User: The target is the reverse transcriptase/retrotransposon-derived protein RNase H-like domain-containing protein of Austropuccinia psidii MF-1, possibly a single domain of it.

Target sequence: MTEERVKAYEELEDSLTNAPFLLIPDSKVPFKLYIDACGEGLGAELHQTQIINDKSVEGPICFISRQIKPTEARYGESQVEFLCLVWSLEKLHYYLDGTVFDLITN

Starting nanobody, numbered sequentially: QVQLQESGGGLVQAGGSLRLSCAASGTISSATSMGWYRQAPGKEREFVATIYDERITDYADSVKGRFTISRDNAKNTVYLQMNSLKPEDTAVYYCAVLDLDGDGDDYWGQGTQVTVSS

Computed backbone of the complex, before any changes:
């Protein structure tokens, strides 16, 4: 096995063993809300940056999505972005209500 | 069932101001936003302003800085303060309650005429 092959296997093994998984939410840590909307659907990811093993780690708490309904397909780009934001706030109010959080859009 | 009643439209000179009101009757789900749309003769209905939870707002570029949307949850009423009006703001203005979840109903008012003379 050449050094290049060993390195490639190690990188693949690291990627598979370090695949992201959901964080357990910490109510004392601010949330980050990522939203993304397109003509076919709405999506949001709720994240936190936590200290794990003395390292700062950002990861997902949950993912939400829904399809755009036919009446929404005619919305302009800004209207669909607003819809995505307020829909995600409504769906995630358990985490976000009464908190300060960062909003990240594309 | 939600019913929407607009008021406050009328004739005003360019540079003037109007305040539109929309009173909602019936039960409004928390999973909704309220807003204003307008339709000029021969044109499609266009977005003007929207508000969620009394605080989160969005505006069409054409009205930013001139129009302000607000909501009074105690009266179940949404307002549109229109300042520095231009002839191109002439339209029928519609109040709307729009579903956020994707499985509910949208509701529309009958509209109120705003005419801005030059």
């Amino acid at each position: 096995m050449t050094e290049e092959r060993v390195k490639a296997y190690e990188e693949l093994e690291d990627s598979l063993t370090n695949a992201p998984f959901l964080l357990i939410p910490d109510s004392k840590v601010p949330f980050k809300l990522y939203i993304d909307a397109c003509g076919e659907g709405l999506g949001a990811e709720l994240h936190q940056t936590q200290i794990i093993n003395d390292k700062s780690v950002e990861g997902p708490i949950c993912f939400i999505s829904r399809q755009i309904k036919p009446t929404e397909a005619r919305y302009g780009e800004s209207q669909v972005e607003f819809l995505c934001l307020v829909w995600s706030l409504e769906k995630l109010h358990y985490y976000l209500d009464g908190t300060v959080f960062d909003l990240i859009t594309n | 069932q939600v019913q929407l009643q607009e008021s406050g439209g009328g004739l005003v000179q360019a540079g003037g101001s109007l305040r539109l009101s929309c009173a909602a009757s019936g039960t409004i789900s928390s999973a909704t936003s309220m807003g204003w749309y307008r339709q000029a003769p021969g044109k499609e209905r266009e977005f003007v302003a929207t508000i969620y939870d009394e605080r989160i707002t969005d505006y069409a570029d054409s009205v930013k800085g001139r129009f302000t949307i607000s909501r009074d949850n105690a009266k179940n009423t949404v307002y549109l303060q229109m300042n520095s009006l231009k002839p191109e703001d002439t339209a029928v203005y519609y109040c709307a309650v729009l579903d956020l979840d994707g499985d509910g109903d949208d509701y529309w008012g009958q509209g109120t005429q705003v005419t801005v003379s030059s």

Advisor: All structures and binding effects here are a model's best guesses, not measurements.

User: Is threonine in place of the nanobody's Ser30, with phenylalanine in place of Leu100, a gain, a loss or neutral?

Advisor: A large predicted loss. In the baseline, CDR1's Ser30 hydrogen-bonds to target Glu90, while CDR3's Leu100 rests on target Val86 and bonds through its backbone to Arg66. The variant has no reliable pose, so its contacts are unknown.

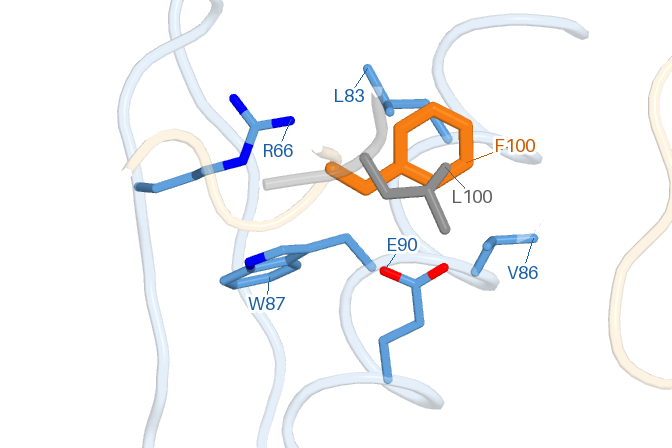
Phenylalanine (orange) in place of Leu100 (gray), near target Arg66, Val86 and Trp87 (blue). Dashes in these pictures mark polar contacts in a single prediction; the text follows the consensus of the predictions, so the two can differ.

User: What is expected from threonine in place of Tyr52 and serine in place of Gly102?

Advisor: Binding is predicted to be much impaired, with no dependable pose. CDR2's Tyr52 covers target Val86 and Leu89 and hydrogen-bonds to Glu90, a span threonine probably cannot match. CDR3's Gly102 only grazes target Arg66 and Lys69.

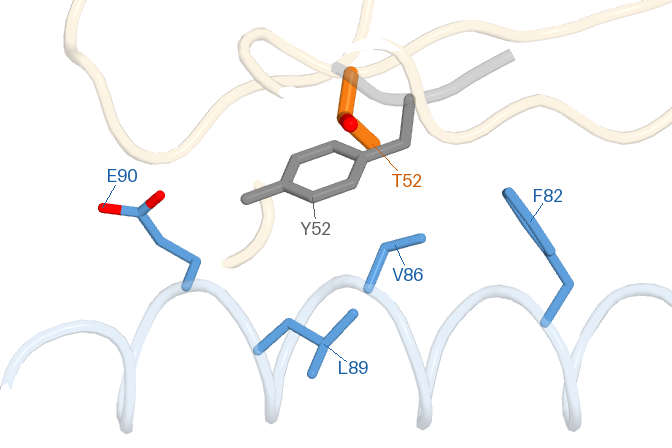
Threonine in place of Tyr52, near target Val86, Leu89 and Glu90.

User: Is asparagine in place of Asp58, with methionine in place of Asp106, an improvement or a regression?

Advisor: A large predicted regression, with placement uncertain. CDR2's Asp58 lies against target Phe82, and CDR3's Asp106 forms a salt bridge with target Lys69, which uncharged methionine cannot do.

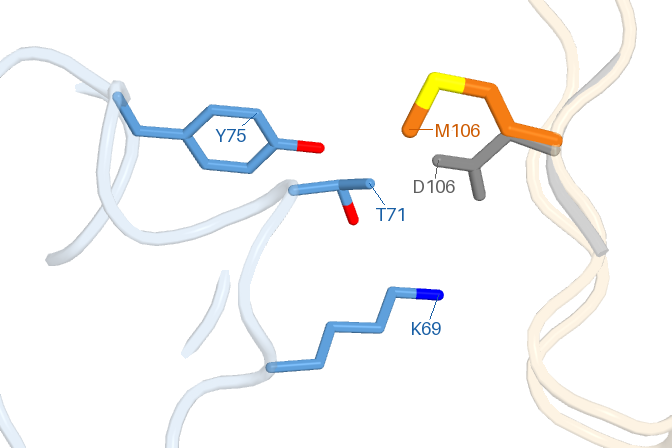
Methionine in place of Asp106, overlaid on the baseline pose near target Lys69.

User: How would you label isoleucine in place of Tyr52 with phenylalanine in place of Ile56?

Advisor: A large computed loss, without a trustworthy pose. CDR2's Ile56 sits against target Phe82. Phenylalanine could suit that neighbor, but the variant also gives up Tyr52's ring and hydroxyl.

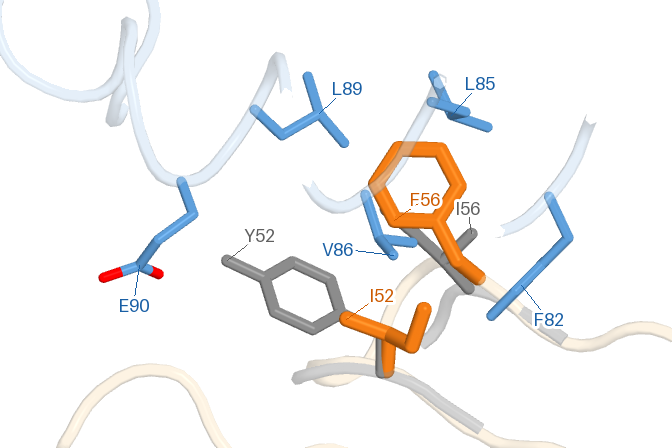
Isoleucine in place of Tyr52 and phenylalanine in place of Ile56, overlaid on the baseline pose near target Phe82 and Val86.

User: And valine in place of Tyr52 with tyrosine in place of Leu98?

Advisor: Predicted binding is far weaker, with the pose unresolved. Valine may be too short for Tyr52's contacts, though enlarging CDR3's Leu98, which just brushes target Tyr75, could also matter.

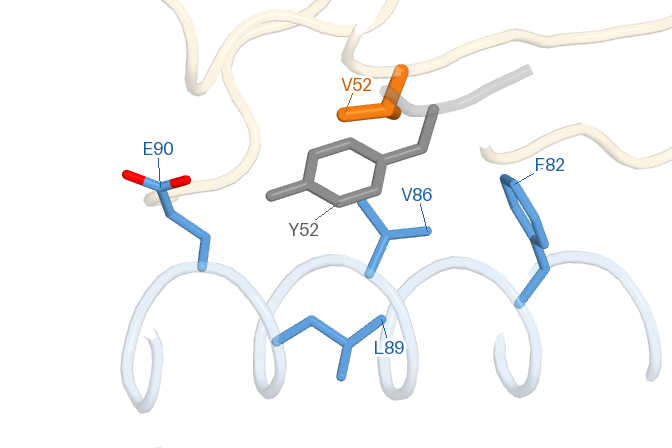
Valine in place of Tyr52, near target Val86 and Leu89.

User: Does asparagine in place of Ser30, with aspartate in place of Tyr52, help or hurt?

Advisor: It is predicted to hurt greatly, leaving no credible pose. Both original residues hydrogen-bond to target Glu90, which aspartate might repel.

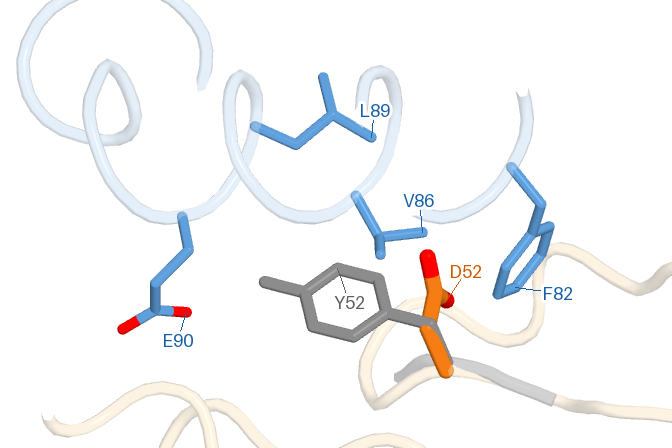
Aspartate in place of Tyr52, overlaid on the baseline pose near target Glu90.

User: Gain or loss for leucine in place of Thr50 with methionine in place of Asp58?

Advisor: A large modelled loss. Both CDR2 positions touch target Phe82, so hydrophobic replacements seem reasonable, but no firm pose emerges to explain the result.

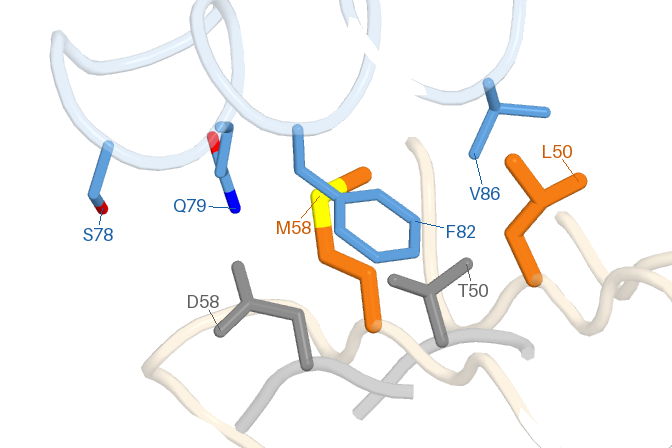
Leucine in place of Thr50 and methionine in place of Asp58, near target Phe82.

User: What about asparagine in place of Ser33 and arginine in place of Leu98?

Advisor: Binding is expected to be impaired, and the pose is uncertain. CDR1's Ser33 has no consistent target contact and Leu98 hardly any, so contacts offer no explanation.

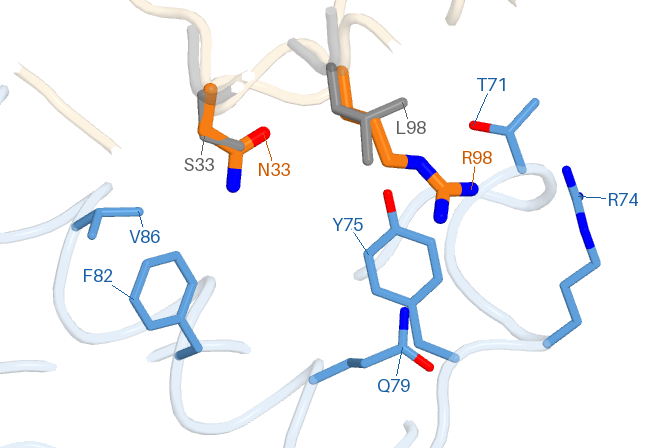
Asparagine in place of Ser33 and arginine in place of Leu98, near target Tyr75 and Gln79.

User: Does alanine in place of Ser33, with phenylalanine in place of Leu100, improve on the baseline?

Advisor: It is a predicted regression, with no settled pose. Both variants carrying Phe100 suffer, suggesting a ring fits poorly beside target Val86, though neither isolates it.

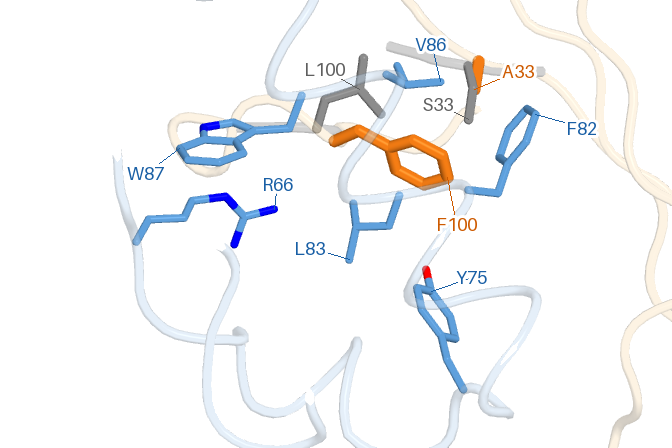
Alanine in place of Ser33 and phenylalanine in place of Leu100, near target Val86 and Trp87.

User: How would you label asparagine in place of Ser30 with tryptophan in place of Ile56?

Advisor: A large predicted gain, and both replacements enter the baseline. Where Ile56 contacts target Phe82, Trp56 spreads over target Phe82, Leu85, Leu89 and Phe101. Asn30 loses the hydrogen bond to Glu90. Broader hydrophobic coverage plausibly explains the gain, although the replacements are not separated.

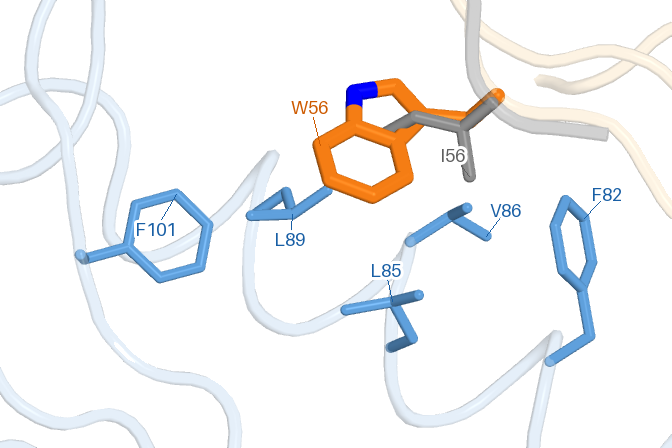
Tryptophan in place of Ile56, near target Phe82, Leu85, Leu89 and Phe101.

User: What is expected from leucine in place of Thr57 and tyrosine in place of Asp99?

Advisor: Binding is predicted to weaken. CDR2's position 57 skims target Phe82 either way. In CDR3, Tyr99 trades a salt bridge with target Lys69 for a backbone hydrogen bond. Leu100 gains contact with target Trp87 and Gly104 with Lys69, but Trp56 leaves Phe82, and the nanobody's Asp101 loses its backbone bond to Arg66.

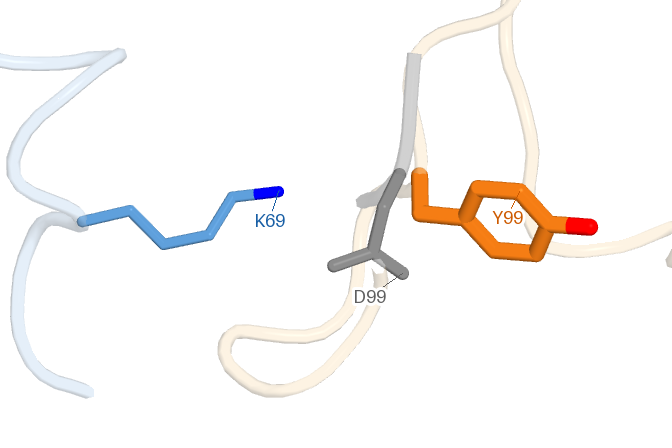
Tyrosine in place of Asp99, near target Lys69.

User: Is tryptophan in place of Asp58, with histidine in place of Leu98, an improvement or a regression?

Advisor: A large computed regression. Both positions keep their target neighbors, Phe82 and Tyr75, but Trp56 loses target Leu85, and the Asp101 bond to Arg66 disappears. A second tryptophan may crowd CDR2.

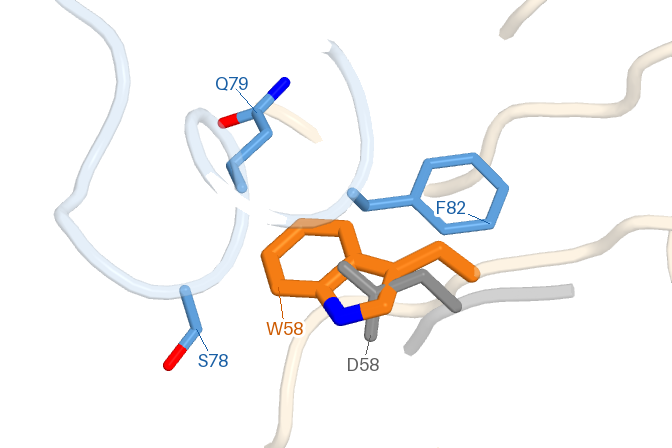
Tryptophan in place of Asp58, near target Ser78, Gln79 and Phe82.

User: Gain or loss for phenylalanine in place of Tyr52 with asparagine in place of Asp58?

Advisor: A predicted gain, and both join the baseline. Phe52 stays against target Val86 and Glu90, giving up Leu89 and the hydrogen bond, so the hydroxyl seems dispensable. Asn58 keeps target Phe82 and adds a hydrogen bond to Ser78's backbone, which its amide can donate and aspartate cannot. Framework Tyr37 also bonds to target Gln79. Asn58's earlier setback may therefore reflect Met106 or the different baseline.

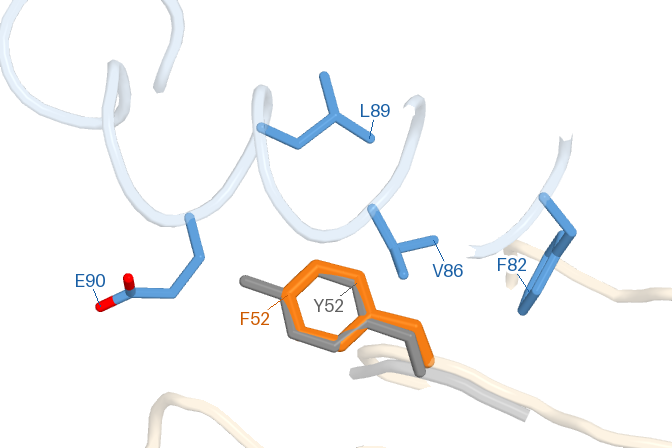
Phenylalanine in place of Tyr52, near target Val86, Leu89 and Glu90.

User: What about threonine in place of Asn58 and glutamine in place of Gly102?

Advisor: Modelled binding is impaired. Thr58 keeps target Phe82 but loses Ser78. Gln102 lies against target Arg66 and hydrogen-bonds to Gln67, yet CDR3 exchanges Asp99's salt bridge and Asp101's Arg66 bond for backbone bonds to Lys69, apparently a poor trade.

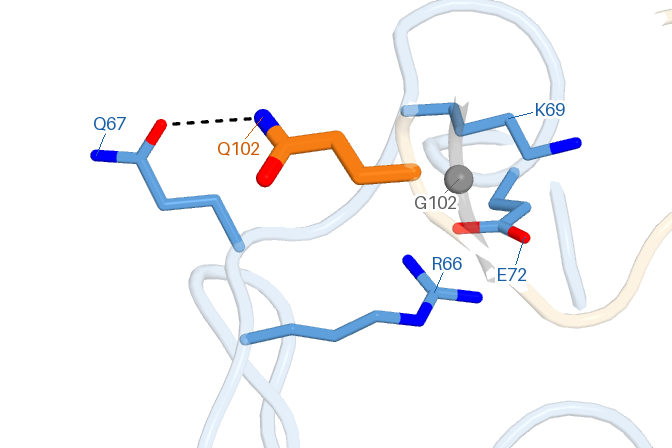
Glutamine in place of Gly102, near target Arg66, Gln67 and Lys69.

User: Does leucine in place of Thr50, with tryptophan in place of Asp99, help or hurt?

Advisor: It is expected to hurt greatly. Leu50 presses more closely on target Phe82, possibly displacing Trp56, which loses that contact. Trp99 forfeits the salt bridge and only grazes target Lys69 and Glu72. Gly104 bonds to Lys69, but Asp101 lets go of Arg66.

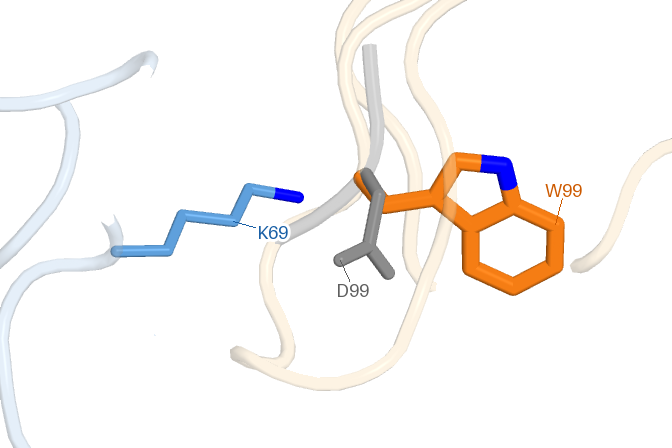
Tryptophan in place of Asp99, near target Lys69.

User: How would you label isoleucine in place of Ala31 with methionine in place of Phe52?

Advisor: A large predicted loss, with no reliable pose. CDR1's Ala31 sits against target Glu90, where isoleucine may be too bulky, and methionine removes the ring covering Val86.

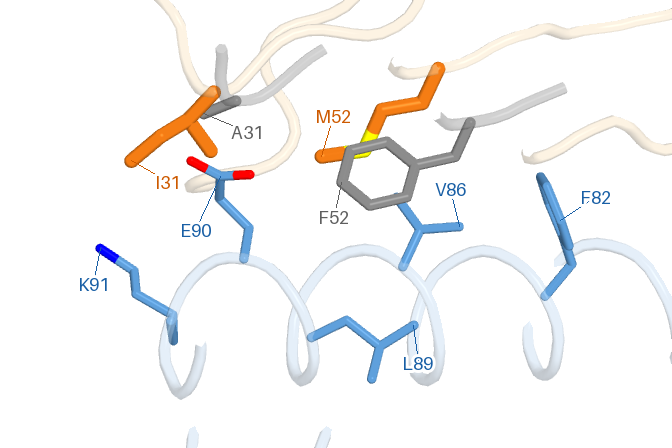
Isoleucine in place of Ala31 and methionine in place of Phe52, near target Val86 and Glu90.

User: And glutamate in place of Asp99 with serine in place of Gly102?

Advisor: Binding is expected to be weaker than the baseline's. Glu99 keeps the charge, but a backbone bond to target Lys69 replaces the salt bridge, suggesting length matters too. Ser102 adds no firm contact, and Asp101's backbone bond moves from Arg66 to Lys69.

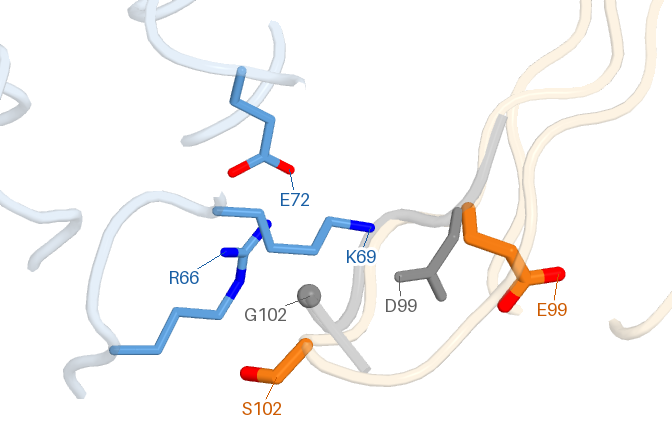
Glutamate in place of Asp99 and serine in place of Gly102, near target Arg66 and Lys69.

User: Which design is best overall, and what does this target want?

Advisor: The design carrying Asn30, Phe52, Trp56 and Asn58 has a confidently modelled interface and is predicted to bind far better than the start.

Its sequence: QVQLQESGGGLVQAGGSLRLSCAASGTISNATSMGWYRQAPGKEREFVATIFDERWTNYADSVKGRFTISRDNAKNTVYLQMNSLKPEDTAVYYCAVLDLDGDGDDYWGQGTQVTVSS

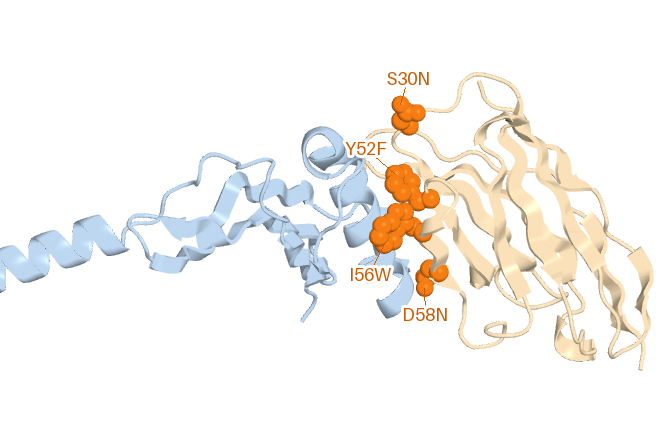
The whole final complex, with the target pale blue, the nanobody pale orange and changed side chains as orange spheres.

The predictions favor aromatic CDR2 side chains on the target's hydrophobic helical face: Trp56 over Phe82, Leu85 and Leu89, and Phe52 against Val86 and Glu90. Alongside, they favor an amide at 58 for target Ser78's backbone, a small residue at 31, and framework Tyr37 and Phe47 at target Gln79.

In CDR3, they favor Asp99 and Asp106 for target Lys69, Leu100 against Val86 and Trp87, and Asp101 for Lys91, despite nearby Glu90. The backbones of Leu100 and Asp101 hold target Arg66, and every poorer variant with a dependable pose loses that Asp101 bond.

They disfavor nonaromatic residues at 52, extra bulk at 50 or 100, large hydrophobic residues at 58, and replacing Asp99, Leu98 or Gly102. Because replacements come in pairs, these individual preferences remain inferences.